Side-chain swaps in a minibinder against a RelE/ParE family toxin

The binder covers an exposed strand near the target's N-terminus and the helices beside it, where acidic residues surround a small hydrophobic patch. The target is a RelE/ParE family toxin from a type II toxin-antitoxin system of Gammaproteobacteria.

Target sequence: MCAEKTEQQEVDVYMSRRFEKYFDSLTEPEQKEVDEQIELIMDNPEIGEKKKGDLDFLRVHKFRMNNQQYLLAYSWVEQKVKIYLLSMGSHENFYDDQKRHRKADLRLIS

Starting binder, 69 residues: EIRYRLRMHSAGRESEFVFTRSNIDEEALRRLARLKNWRLGYRIISRVLRLSPAEAAEIEARLRRFRAQ

In silico complex, binder last:
Amino acid sequence: MCAEKTEQQEVDVYMSRRFEKYFDSLTEPEQKEVDEQIELIMDNPEIGEKKKGDLDFLRVHKFRMNNQQYLLAYSWVEQKVKIYLLSMGSHENFYDDQKRHRKADLRLIS
Amino acid sequence: EIRYRLRMHSAGRESEFVFTRSNIDEEALRRLARLKNWRLGYRIISRVLRLSPAEAAEIEARLRRFRAQ
Repeated sequence: MCAEKTEQQEVDVYMSRRFEKYFDSLTEPEQKEVDEQIELIMDNPEIGEKKKGDLDFLRVHKFRMNNQQYLLAYSWVEQKVKIYLLSMGSHENFYDDQKRHRKADLRLIS
Repeated sequence: EIRYRLRMHSAGRESEFVFTRSNIDEEALRRLARLKNWRLGYRIISRVLRLSPAEAAEIEARLRRFRAQ
């Protein structure tokens, strides 16, 4: 009855301040839709397109809401269930914004 | 039995919850109920533990009760 190392799973869900601010600005029906999209990401973290170059720590999940395309940038650590919800927005200037927050995001996910 | 450690960072604060499918601690639910984003936490717990709709509804009802107190 010596406790062998019981398998333990860490589930880390981090929200950046800019993700949280964007999420809070949405209507309740919109927040429900985003919650469902986050569930899809947690169920299959590879659903988002893996980015390259300066943003190679990101995956971006695209979905439609209110007849508009939205992007959700997140990072995922493969050997742990760690998902970092970094940003959300429409396509205009989205990637330039992520480049601007790169340093802060990398500190969050380290 | 798998033990889950859920960490939620929001509003500059970190909240940590430890649970198993057989034991979702009442104190953890009370702490979750105090968060602005409690629904996100509830949805994550339901998904991670693969709760049935009935089980998830019971957890949500308990959270709503704690928020009303």

The binder's first strand pairs with the target backbone from Q9 to M15, and its second helix lies against the target helix carrying D35, I38 and M42. Every structure and effect on binding here comes from computation, not experiment. Each mutant is built on the template, the best design so far.

The first mutant combines two loop swaps, I2→T and N37→H. Binder I2 rests on target Q9, and N37 only grazes target M15. The predicted interface is more stable, and this becomes the template. T2 stays on Q9, while H37 settles against target M15, E20 and F23 and hydrogen-bonds to E20. A ring that both packs and bonds probably suits this mixed surface, though neither swap is tested alone.

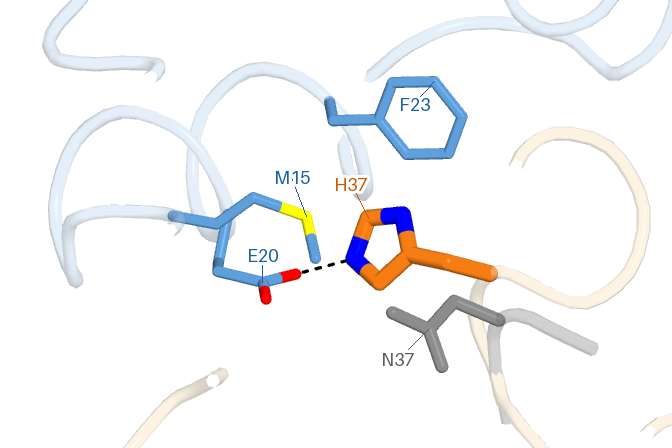
N37→H, with the old side chain gray, the new one orange, and target M15, E20 and F23 blue. Each close-up shows one of several predicted models, with close polar atoms joined by dashes; the discussion ignores those that don't recur across predictions.

R3→L changes a strand residue that pairs with the backbone of target E7 and Q9 and touches Q8. Predicted affinity stays at about the baseline of the template, which is kept. Leucine makes the same contacts, suggesting that this position works mainly through its backbone.

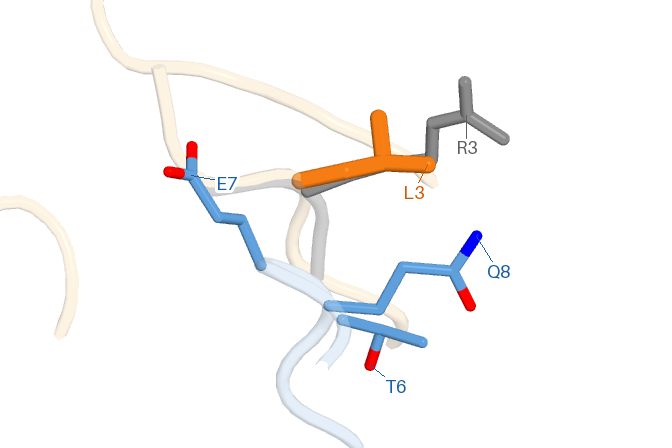
R3→L beside target T6, E7 and Q8.

A11→Y and R39→Y come together. Loop residue A11 brushes target M15, while R39, on the binder's second helix, forms a salt bridge with target E28 and a hydrogen bond with Q31. Computed affinity rises sharply, and both swaps are carried forward. Y11 lies on target E20 and D24, bonding to each, and Y39 lies on target K32 and E36, bonding to E36. Either tyrosine may help by covering surface while offering a hydroxyl to an acidic neighbour.

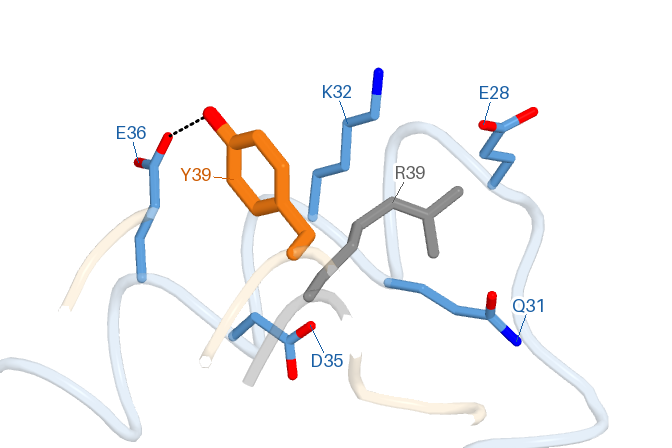
R39→Y among target E28, Q31, K32, D35 and E36.

Y4→H replaces a strand tyrosine that leans on target Q9 and V11. The modelled interface is more stable, so H4 joins the template. It touches target Q8 and hydrogen-bonds to E10. Nearby pairing rearranges: binder T2 bonds to target T6 and binder R5 engages target E7 and Q8, while binder R7 loses its backbone bond to target V11. The benefit may come from this rearrangement as much as from the histidine's own bond.

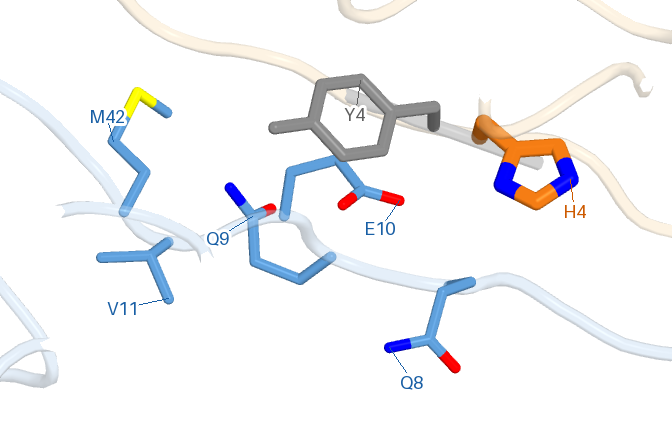
Y4→H with target Q8, Q9, E10 and V11.

R3→L returns alongside Y11→G. Binder R3 now pairs with target T6 and Q8, and Y11 bonds to the backbone of target M15 while covering S16, R17 and E20. Against the template, the pair lowers predicted affinity and is dropped. L3 pairs with target E7 and Q9, but G11 hardly reaches M15. Since R3→L is neutral on an earlier template, the missing tyrosine ring is the likelier cause.

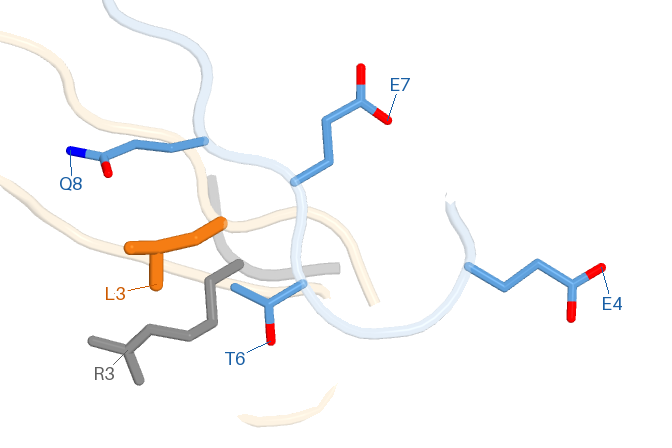
R3→L near target E4, T6, E7 and Q8.

Y39→N alters the helix residue lying across target K32, D35 and E36. Computed affinity falls steeply, and the template stands. Asparagine only skims K32 and D35. This lone swap suggests that a small polar group cannot replace the broad contact of the ring.

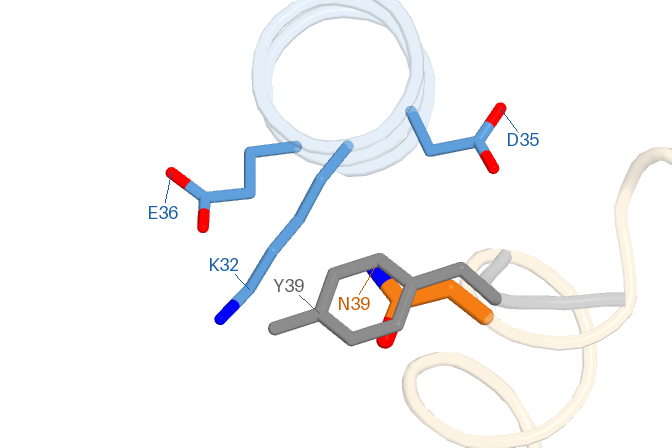
Y39→N facing target K32, D35 and E36.

The next mutant carries H9→M and I44→H. Strand residue H9 pairs with target V13 and M15 and touches Y14; helix residue I44 touches target M42. The predicted interface is about as stable as before, and neither swap is kept. M9 preserves the pairing and adds target D12 and K82, while H44 trades M42 for a hydrogen bond to target E39. Both positions may be tolerant, or the effects may cancel.

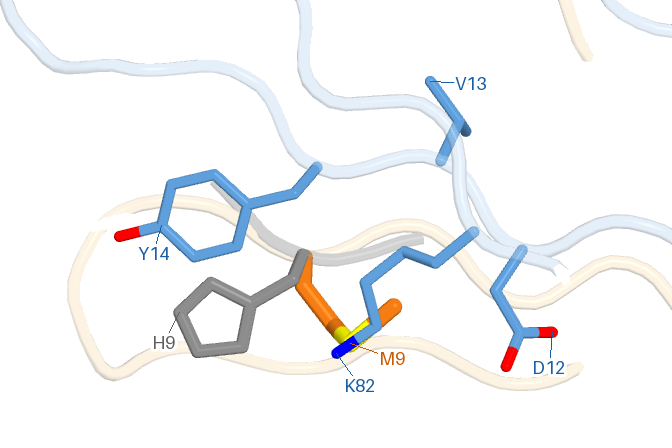
H9→M with target D12, V13, Y14 and K82.

H37→L is paired with Y39→R. Binder H37 touches target M15 and F23 and bonds to E20 and D35, while Y39 covers target K32, D35 and E36. Predicted affinity drops far below that of the template. L37 keeps only the hydrophobic contacts, and R39 forms salt bridges with target E28 and D35 but leaves E36. Charge pairing apparently cannot make up for the lost histidine bonds and tyrosine packing.

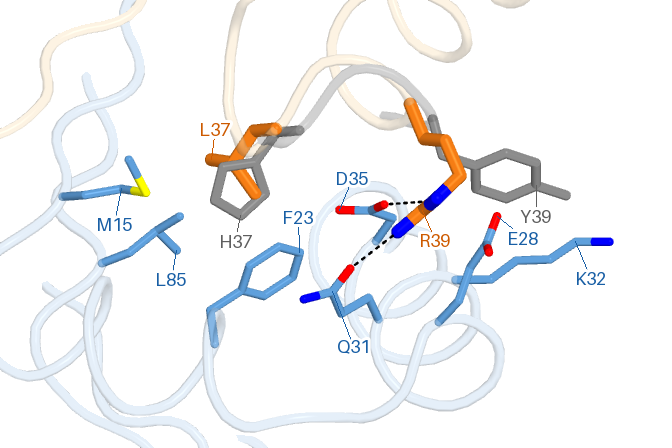
H37→L and Y39→R with target M15, F23, E28, K32 and D35.

H37→W and R47→Q change the same loop histidine and a helix arginine that forms a salt bridge with target E39. Modelled affinity falls greatly. The binder shifts, W37 touches target M15 and F23 without the bonds to E20 and D35, and Q47 bonds to target D43. Tryptophan may fit poorly between the acids, though the lost salt bridge could also contribute.

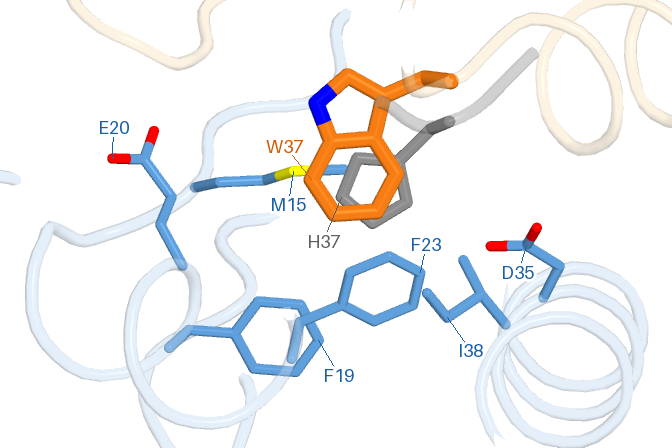
H37→W among target M15, F19, E20, F23, D35 and I38.

R7→K comes with R47→E. Strand residue R7 lies on target D12 and pairs with V13, and R47 meets target E39. The predicted interface is less stable, so the template holds. K7 stays on D12 without the backbone bond, and E47 puts a negative charge near target E39 and D43. Repulsion is a plausible cause, but is not isolated.

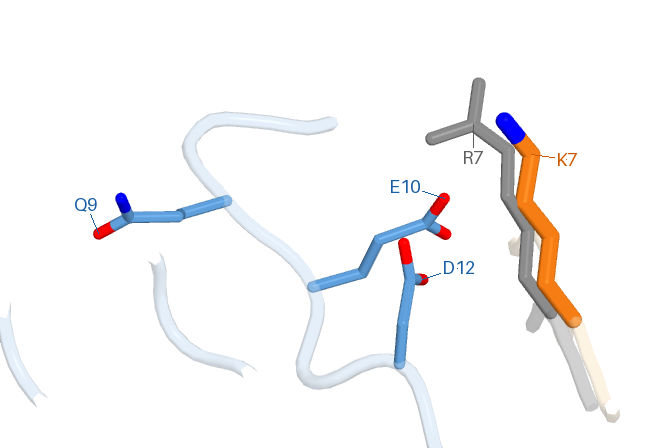
R7→K beside target Q9, E10 and D12.

Y39→N and R47→E are now combined, replacing the ring on target K32, D35 and E36 and the arginine at target E39. Relative to the template, they lower computed affinity sharply. N39 touches K32 and D35 but misses E36, and E47 again faces like charges. Y39→N is very costly alone, so the share due to repulsion is unclear.

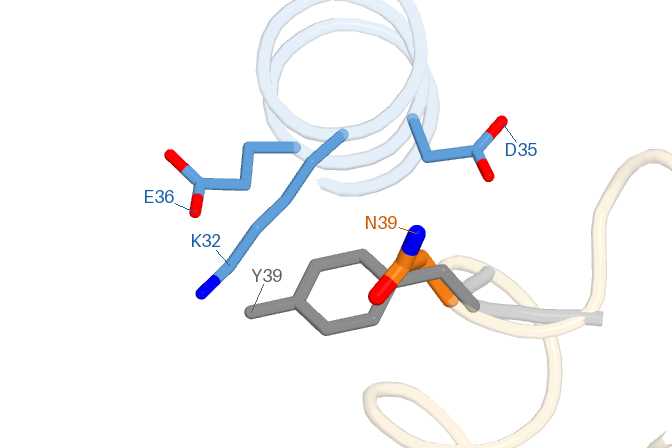
Y39→N next to target K32, D35 and E36.

R7→K is tried with V48→I. Binder R7 contacts target D12 and V13, while helix residue V48 scarcely reaches target E10. Predicted affinity falls. K7 keeps D12 and pairs with target V11 and V13, and I48 only brushes V11. Binder T2 and R3 lose bonds to target T6 and Q8, but that also happens in the neutral H9→M, I44→H mutant, so the contacts do not explain the decline.

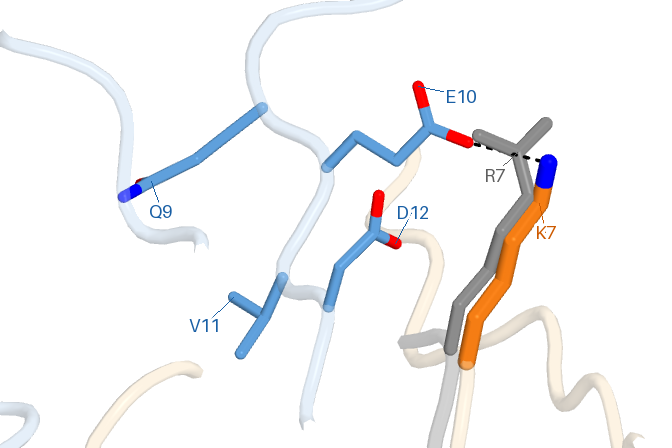
R7→K with target Q9, E10, V11 and D12.

T2→S and Y39→H change a threonine bonded to target T6 and the tyrosine over target K32, D35 and E36. The modelled interface is far less stable. S2 bonds to the backbone of target E7, and H39 finds no lasting partner. The smaller ring probably lacks tyrosine's reach, although serine may share the cost.

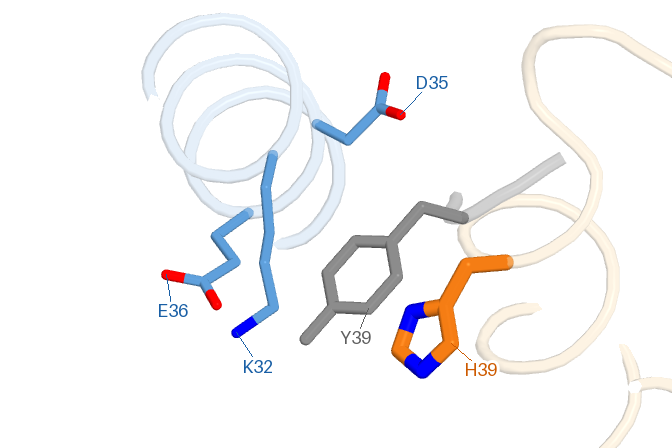
Y39→H opposite target K32, D35 and E36.

H9→W accompanies Y39→R. Binder H9 runs along target V13, Y14 and M15, and Y39 spans target K32, D35 and E36. Expected affinity ends far below the template's. W9 reproduces the histidine's contacts, while R39 reaches target E28 and gives up E36. Losing the tyrosine again seems the likelier cause.

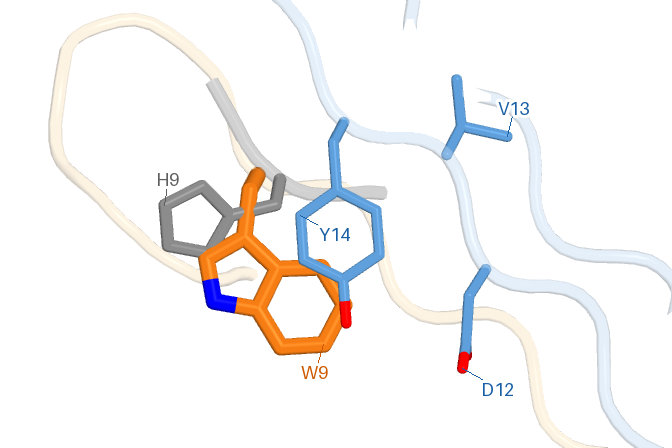
H9→W beside target D12, V13 and Y14.

L40→R changes a helix leucine nestled among target D35, I38, E39 and M42. Computed affinity falls steeply, and the binder can no longer be placed reliably, so there are no new contacts to read. Despite the acids nearby, the patch at I38 and M42 probably cannot accommodate a buried charge.

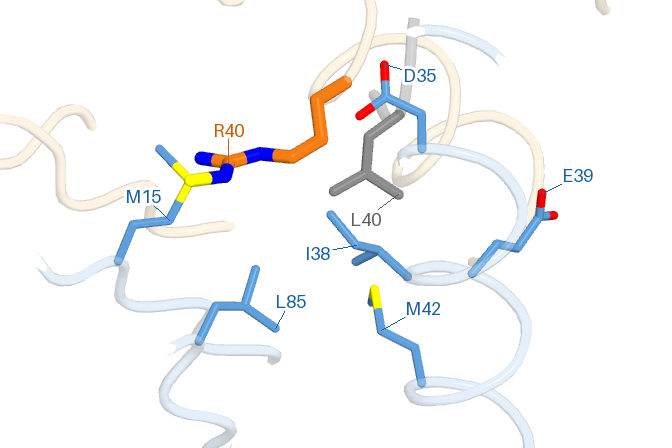
L40→R with target M15, D35, I38, E39 and M42.

L40→D and V48→T alter that leucine on target I38 and M42, along with the valine that grazes target E10. The predicted interface is much less stable, and the binder's placement is again uncertain. Aspartate would remove hydrophobic contact and bring negative charge close to target D35 and E39, making it the more likely cause.

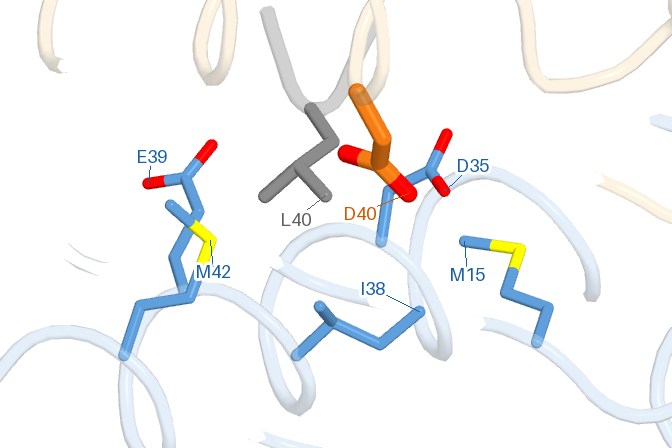
L40→D amid target M15, D35, I38, E39 and M42.

L40→M is combined with R43→T. Binder L40 fills the same patch, while R43, a helical turn away, rests on target E36 and forms a salt bridge with E39. Compared with the template, predicted affinity is far lower. The binder moves, M40 touches target M15, F23, D35 and I38 but not M42, and T43 makes only glancing contact. Leucine's branched shape, arginine's charge or both may matter.

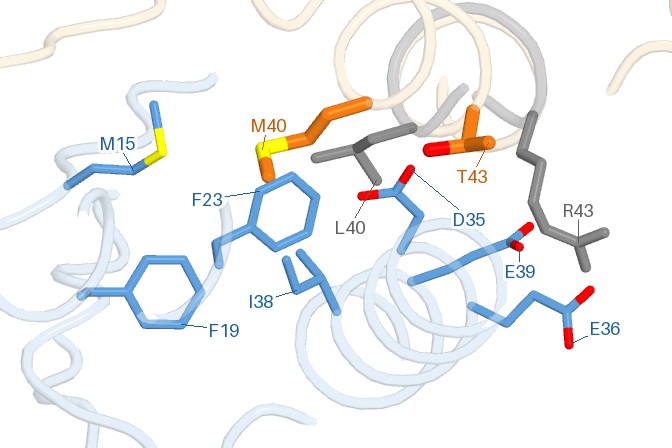
L40→M and R43→T with target M15, F23, D35, E36, I38 and E39.

K36→H replaces a loop lysine that touches target F23 and forms a salt bridge with D24. Modelled affinity holds roughly steady, and the template is unchanged. H36 keeps only F23, while binder Y11 picks up a hydrogen bond to D24 and loses target M15 and S16. The salt bridge seems dispensable, perhaps because Y11 compensates.

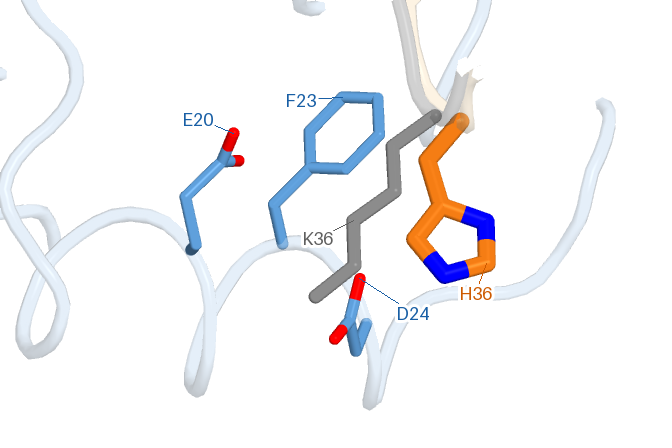
K36→H near target E20, F23 and D24.

Y11→E and H37→P change two loop residues that both contact target E20, with Y11 also on target S16 and R17 and H37 on target M15, F23 and D35. The computed interface is far less stable, and no dependable binding arrangement emerges. Glutamate may be repelled by E20, while proline lacks histidine's hydrogen bonds and could distort the loop.

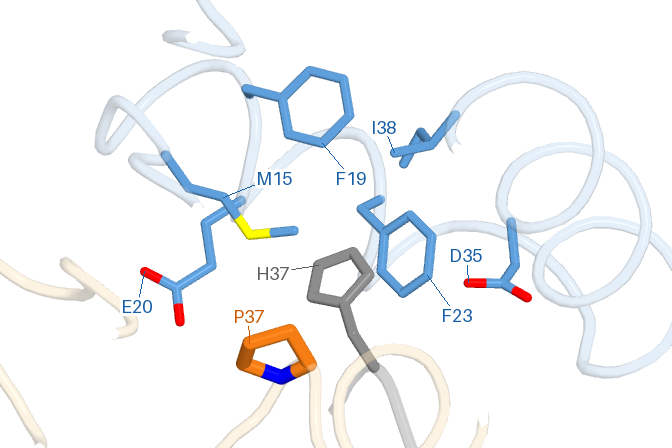
H37→P with target M15, F19, E20, F23, D35 and I38.

The best design is the fourth mutant, which carries I2→T, Y4→H, A11→Y, N37→H and R39→Y. It is predicted to bind far better than the starting binder, and its interface is modelled with confidence.

Final sequence: ETRHRLRMHSYGRESEFVFTRSNIDEEALRRLARLKHWYLGYRIISRVLRLSPAEAAEIEARLRRFRAQ

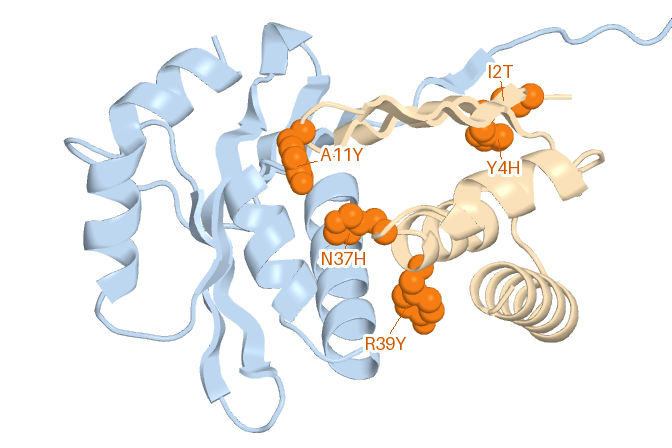
The final complex, with the target pale blue, the binder pale orange, and side chains that differ from the start as orange spheres.

Against this target, the predictions favor a binder that pairs with the exposed strand and covers the adjoining helices. The clearest preferences, each backed by a lone swap, are leucine at binder position 40, on target I38 and M42, and tyrosine at 39, across target K32, D35 and E36. Histidine at 4, bonded to target E10, also helps by itself. Combined swaps point to histidine at 37 between target E20 and D35, tyrosine at 11 over target E20, and arginines at 43 and 47 facing target E39, with weaker support for arginine at 7. Binder positions 3 and 36, and perhaps 9 and 44, allow some variation.

The predictions disfavor a charge at binder position 40, asparagine, histidine or arginine at 39, side chains at 37 that give up the hydrogen bonds, and acidic residues at 11 or 47, where the target is already negative.